Interviewer: What surface does this binder cover?

Designer: A stretch of helices, strands and loops on a GNAT acetyltransferase domain-containing protein from Burkholderiaceae. All structures and binding effects here are computed, not measured.

Interviewer: The target sequence is: MKIEDIQTNDEFSLEAMMLRTIKTSVPVEEAEMNEIVANVLANMRWAFEHAQQCVHLKCVDDGRIVGVVLVKNFWNLCSLFVEPSYHRRGIGRLLIQEAIKQCAARSERPYLRINAAANAVEFYRAMGFMPVEDARRFGMSTPMALTLSAPS

The 67-residue minibinder starts as: TIFEELKDAYESGDKEKFREKLNKYLDFFHERGRISEEDFEALSGEEDEGEELLWFVFNGPFPYFVV

Folding the sequences together gives this model.
């Protein structure tokens, strides 16, 4: 398995992987699923249009994208997906650790932020994220932040 | 989708349409139990372009998955 930069020609396979992951993992009605998908794809398209303004990495195994991380503007962690059949293999950790490293050198904010799914809160806590005080919540999500090392 | 309409309204600079679409978006998720009554009221009262509001809108009320 290998962590690489997302390339423009990855768009179709990345979209397919993310949709498969979301539809397998989120038990919601079609109307709500459509809203989730629209949001995720808008972030993906933004990243393709602003490649120099984000960290956008894939995890590749046997020529296939099996995981993705997107951090917009080097602080806004808006996507972290791992192919369901590849869960529990450390792929999420590899992706996020590389993203943290790259963002620490480039972010104008002293943190990364994410809306963590309820089932992922302990994962993000293990990576060094902490719940954000007084933050708004959407249902099962928990806003969390990781302090970035300031360049001196 | 409501999200796409909201995004379009935001990008157009039409503040009245943005608030209209935002209220529709918040209602949609509130009716489905995704936003607490307290947060629904607070988000409905925030300024249209407040940083926390924009972050929540564009990063979604959805859990981002890992494992």

Each variant is compared with the working design, which changes only when a variant improves on it. How does V66T, in the binder's tail, alter the interaction?

Designer: The predicted interaction is about the same. Valine touches target L80, A120, F123 and Y124, while the more polar threonine keeps only L80, at no apparent cost. V66 stays.

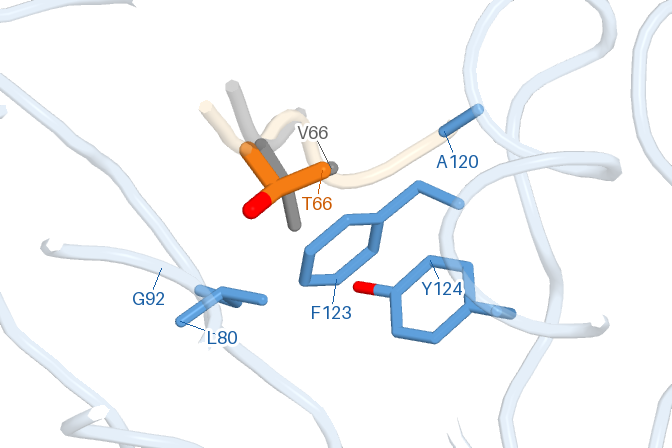
V66T, with the old side chain gray, the new one orange, and target residues including L80, F123 and Y124 blue. The close-ups each come from a single predicted structure, whose polar contacts are dashed; some don't hold up in repeat predictions, and the text doesn't count them.

Interviewer: Is it a worse binder after F29W and F65Q?

Designer: No, it is predicted to bind better, and both enter the working design. In helix 2, tryptophan keeps target E32 and E35, and its larger ring reaches F138. In the tail, glutamine trades phenylalanine's contacts with target S25, V26 and F81 for glancing ones. Neither replacement can be credited alone.

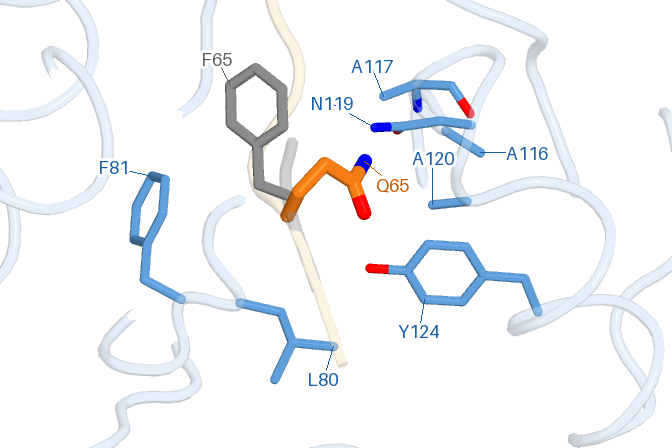
F65Q, with target F81, A117 and Y124.

Interviewer: Is the binder improved by F56Q and Q65M?

Designer: It appears not; predicted binding hardly changes, so neither is kept. In helix 4, glutamine loses target R137 and F138 but hydrogen-bonds to the R136 backbone, which may compensate. Methionine only grazes target A117 and N119.

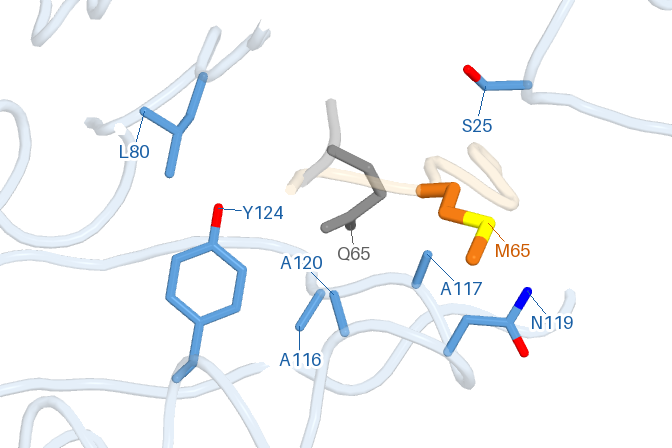
Q65M, with target A117 and N119.

Interviewer: Does the variant with E4Y, K7E and L43R hold on as well as before?

Designer: No, it is predicted to hold on less well. Tyrosine in helix 1 still meets target A38, while glutamate nearly loses A42. In helix 3, the new arginine lies against target R136, so like charges may repel, though that effect is not isolated.

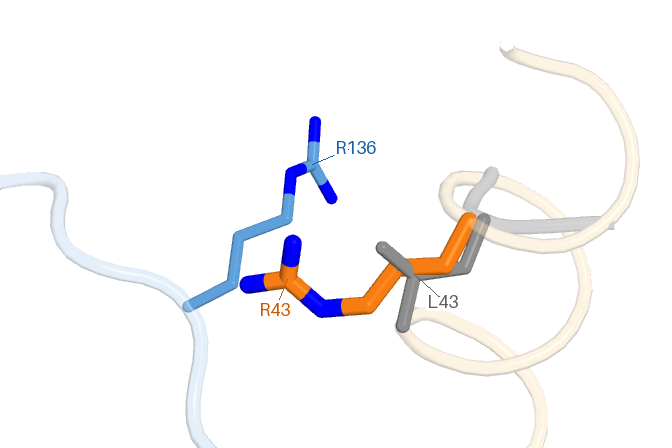
L43R, with target R136.

Interviewer: Would Y25R and R32S, both in helix 2, strengthen the grip?

Designer: No, the modelled grip is far weaker. Serine loses the salt bridge to target E29 and the contact with E32. Binder position 25 leaves target F138 for a salt bridge with E35, which apparently cannot make up for the losses.

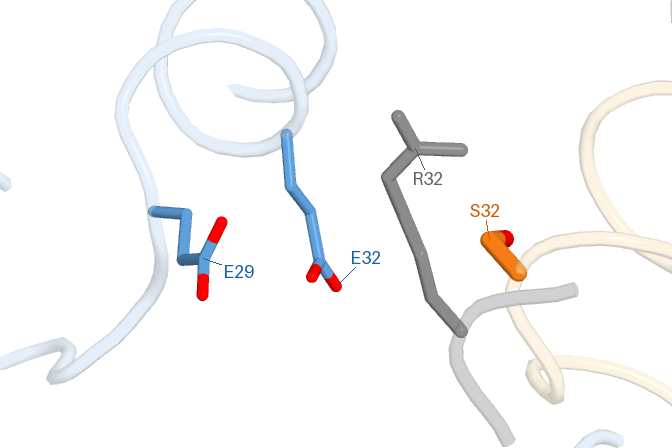
R32S, with target E29 and E32.

Interviewer: How do T1V and F58V alter the interaction?

Designer: The predicted interaction is diminished. The binder's first residue loses target A38, while V58 in helix 4 keeps its backbone bond to target N39 and adds K72. The cost may be indirect: binder E52 loses its salt bridge to target R113, and binder W55 its contacts with target N76 and I114.

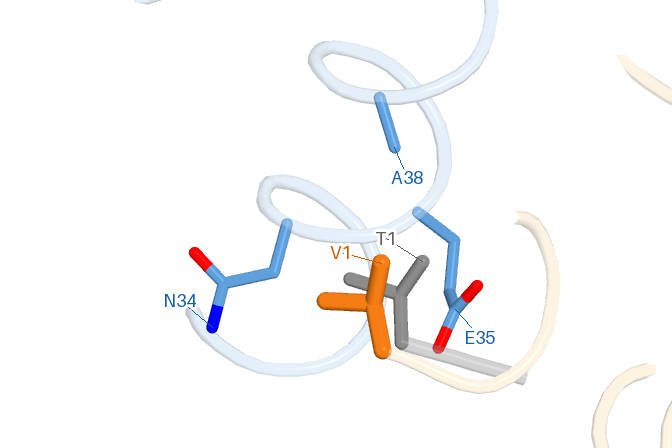
T1V, with target N34, E35 and A38.

Interviewer: Is it a worse binder after F3M, F28L and Y64L?

Designer: Yes, it is predicted to bind far worse. Position 3 loses target A42, and position 28 loses target A31 and E32, suggesting that the rings cover this target helix better. In the tail, leucine shifts from target C78 and S79 toward I22 and V26. The three effects cannot be separated.

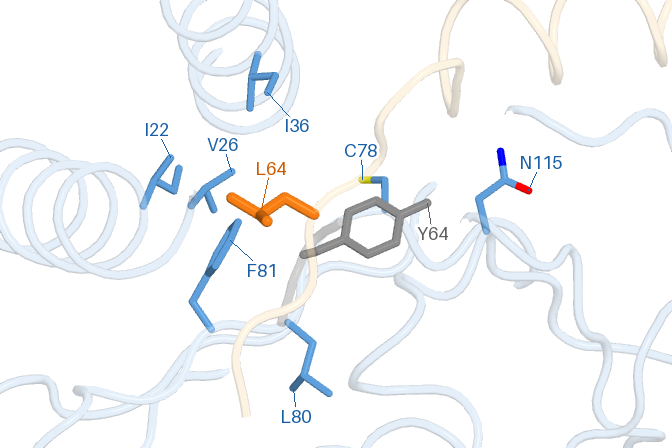
Y64L, with target I22, V26, C78 and F81.

Interviewer: Is the binder improved by F62V, just after helix 4?

Designer: It appears so in the predictions, and V62 joins the working design. Phenylalanine touches target I36 and M140; valine keeps I36 and adds N39 and V40. A compact, branched side chain probably fits better against that helix. Binder D39 also gains a salt bridge to target R136.

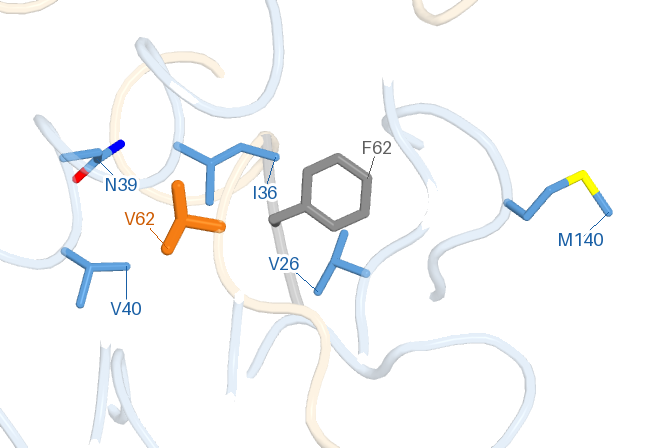
F62V, with target I36, N39, V40 and M140.

Interviewer: With T1N, R32N and V67Y, does it hold on as well?

Designer: No, its predicted hold is much weaker. Binder N1 gains hydrogen bonds, but N32 loses target E29 and E32. The terminal tyrosine gives up target L80, V82 and G92 while bonding to the R88 backbone. Removing binder R32 again accompanies a large drop, suggesting that its reach and charge matter.

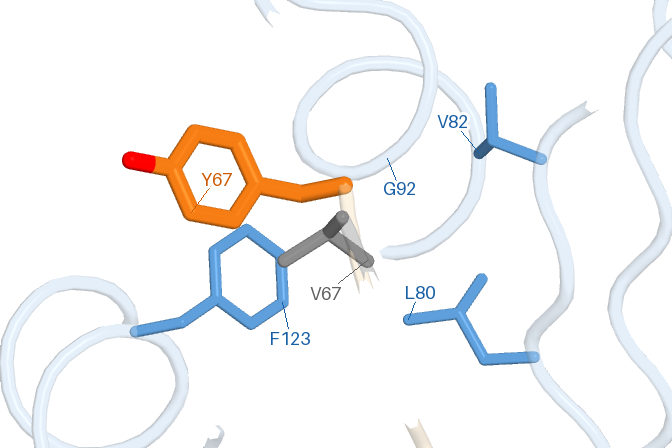
V67Y, with target L80, V82, G92 and F123.

Interviewer: Would E52K, in helix 4, strengthen the grip?

Designer: No, it weakens the predicted grip. Glutamate forms a salt bridge with target R113, whereas lysine merely brushes D134. The likely cause is putting a positive charge where a negative one pairs with arginine.

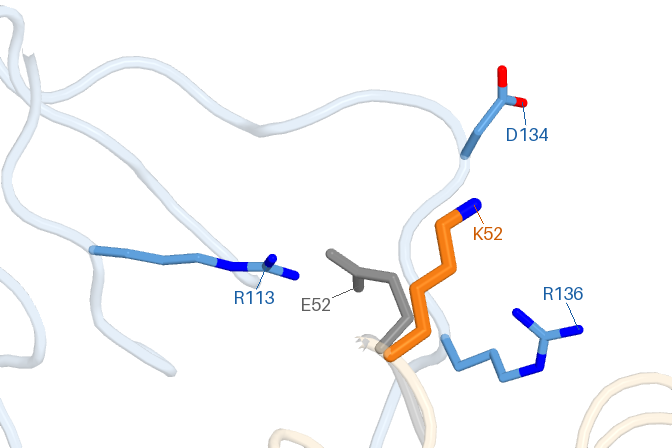
E52K, with target R113, D134 and R136.

Interviewer: What do I2L, Y64L and V67S do to the interaction?

Designer: The predicted interaction is enhanced, and all three are carried forward. Where tyrosine touches only target V26 in the working design, leucine settles among L77, C78, S79, I114, N115 and Y124, its backbone hydrogen-bonding to N115, A117 and Y124. Serine keeps target V82 and makes a backbone bond with R88, while binder L2 retains its backbone bond to target E35.

The seating of L64 is a plausible cause, but unproven. The same replacement sits differently in the earlier, much poorer variant, so its surroundings seem to matter.

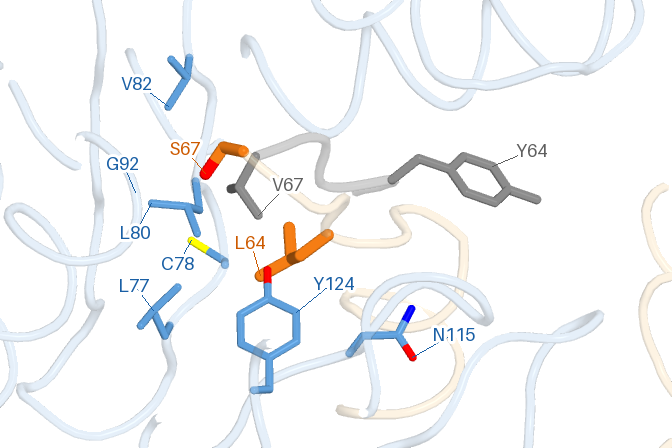
Y64L and V67S, with target L77, C78, V82, N115 and Y124.

Interviewer: Is it a worse binder after W55L and V62N?

Designer: Yes, predicted binding is far worse. In helix 4, tryptophan spans target W75, R113, I114, N115 and P143; leucine reaches only W75. Asparagine leaves target N39 and V40 to bond with the C78 backbone. Lost nonpolar contact at either site could contribute.

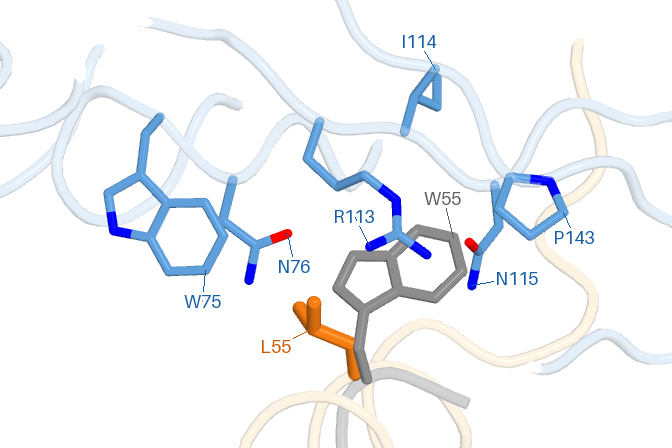
W55L, with target W75, R113, N115 and P143.

Interviewer: Is the binder improved by E51M, in helix 4?

Designer: It appears not; computed binding is about level, and E51 stays. Methionine rests against target R109 in place of a salt bridge, so a long neutral side chain seems an adequate substitute.

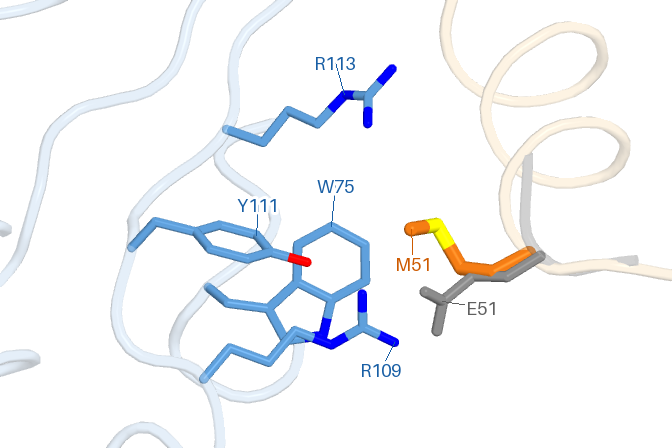
E51M, with target R109 and Y111.

Interviewer: Does the W55Y variant hold on as well as before?

Designer: Yes, about as well in the predictions, though W55 stays. Tyrosine loses target P143 but still lies against W75 and R113, and hydrogen-bonds to the I114 and N115 backbone. Another aromatic ring with a polar group seems able to serve here.

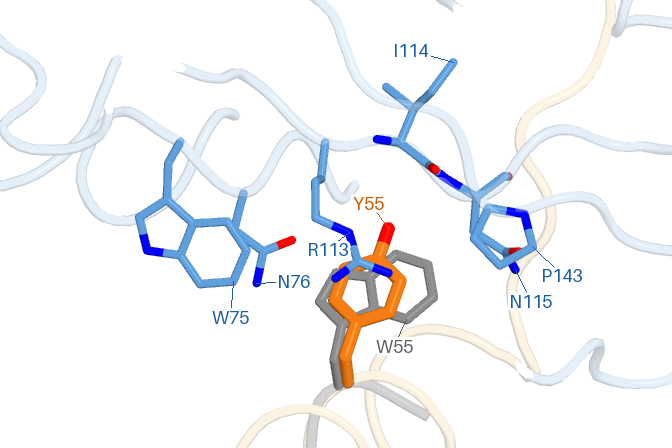
W55Y, with target W75, R113, I114 and N115.

Interviewer: Would E51D, F56E and V66L strengthen the grip?

Designer: No, the predicted grip weakens greatly. The shorter aspartate no longer reaches target R109. Glutamate loses target R137 and F138, and binder D39 lets go of target R136. Leucine moves from target A120 and F123 to N119. Similar losses are tolerated in separate variants, so their combination or the new charge at 56 may be responsible.

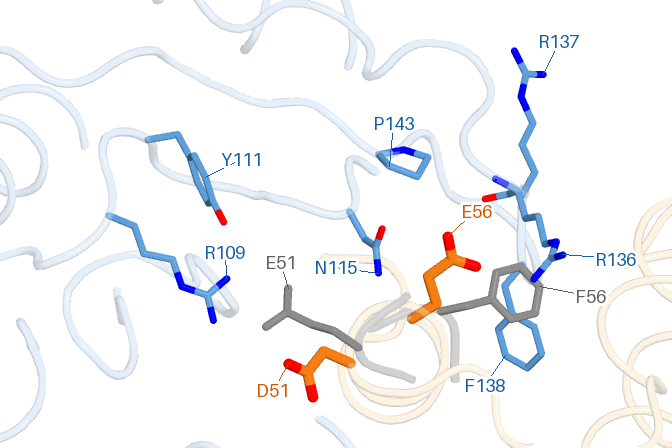
F56E and E51D, with target R109, R136, R137 and F138.

Interviewer: How do L2I, K7R and W55L alter the interaction?

Designer: The modelled interaction is sharply diminished. Isoleucine regains contact with target E35, arginine only skims A42, and leucine again keeps just W75. Both variants containing W55L fare far worse, which points to the missing ring, although neither isolates it.

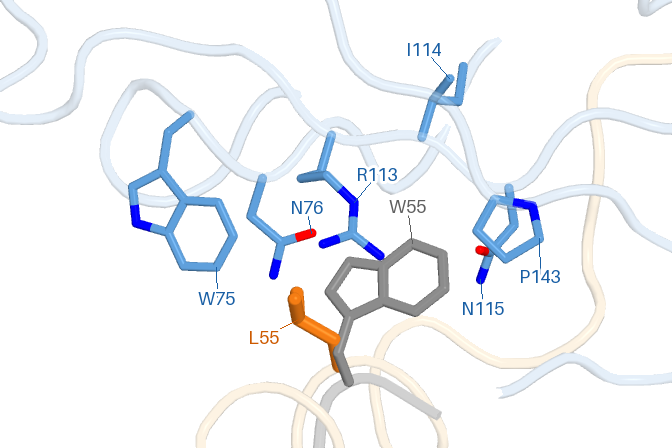
W55L, with target W75, I114 and P143.

Interviewer: Is it a worse binder after P63T, in the tail?

Designer: No, it is predicted to bind about the same. Threonine keeps target A117 and loses V26, so proline's rigid ring seems dispensable. With no gain, P63 stays.

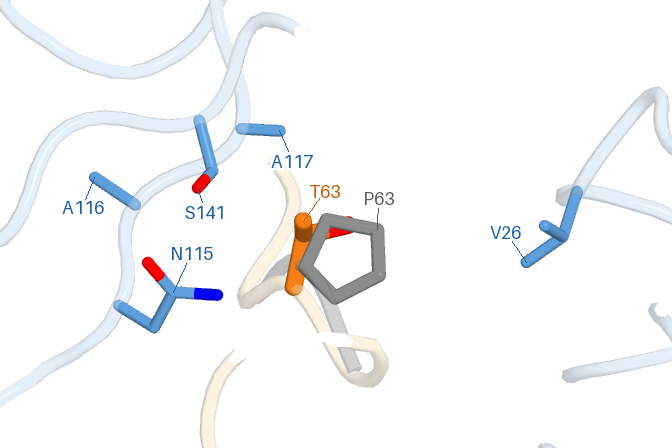
P63T, with target V26 and A117.

Interviewer: Is the binder improved by F3Y and Q65V?

Designer: It appears not; expected binding barely moves, and neither is kept. Tyrosine retains target E35, A38 and N39 but loses A42. Valine swaps a hydrogen bond to the target S25 backbone for simple contact and still touches A117.

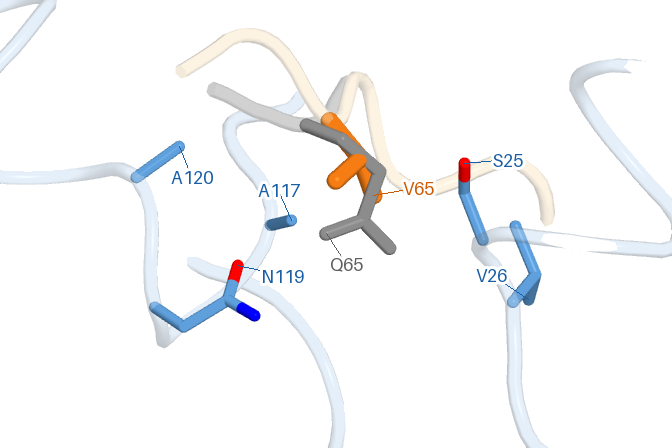
Q65V, with target S25 and A117.

Interviewer: Does the variant with E4D, E52M and S67G hold on as well?

Designer: No, it is predicted to hold on less well. Aspartate nearly loses target A38, and glycine loses V82 while keeping the R88 backbone bond. Methionine touches target R113 but cannot form the salt bridge. That agrees with E52K, though the other replacements may contribute.

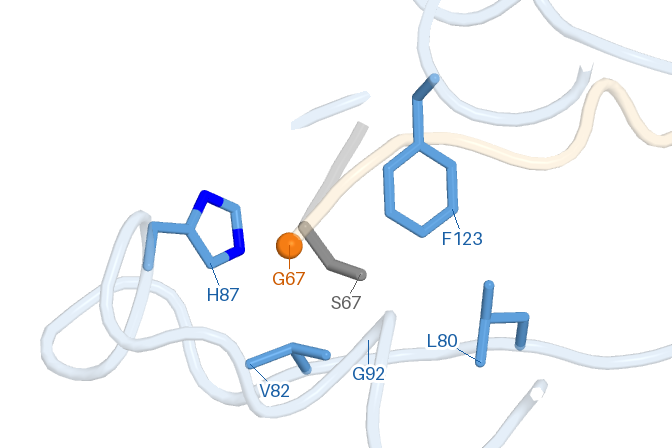
S67G, with target V82, H87 and G92.

Interviewer: Which design comes out best overall?

Designer: The one carrying I2L, F29W, F62V, Y64L, F65Q and V67S. It is predicted to bind far better than the start, with a confidently modelled interface.

Its sequence is: TLFEELKDAYESGDKEKFREKLNKYLDFWHERGRISEEDFEALSGEEDEGEELLWFVFNGPVPLQVS

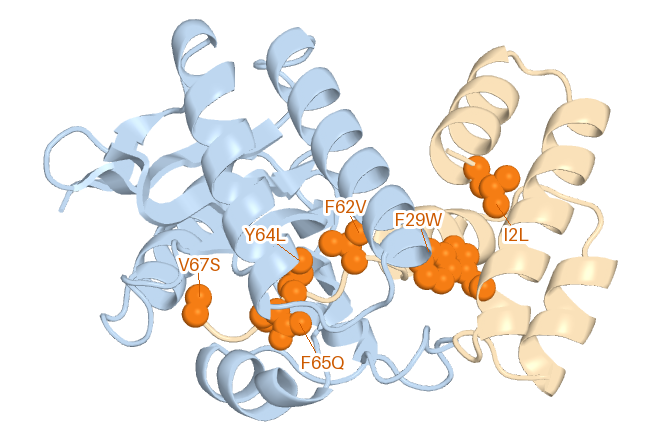
The final complex, with the target pale blue, the binder pale orange, and side chains that differ from the start as orange spheres.

Interviewer: What does this target want from a binder?

Designer: The clearest predicted preferences, each from a single replacement, are compact valine at binder position 62, against target N39 and V40, and glutamate at 52, facing target R113. With less certainty, the predictions favor tryptophan or tyrosine at 55 against the target's strands, and arginine at 32 for target E29. They also lean toward aromatic rings at binder positions 3, 28 and 29, along the helix bearing target E35, and toward leucine at 64 when the tail can make backbone bonds to target N115 and A117.

Binder positions 63 and 65 tolerate some variety, and 51 accepts methionine. The predictions argue against a positive charge at 52 and, from combined replacements, against short polar side chains at 32, leucine at 55, or giving up several contacts at once.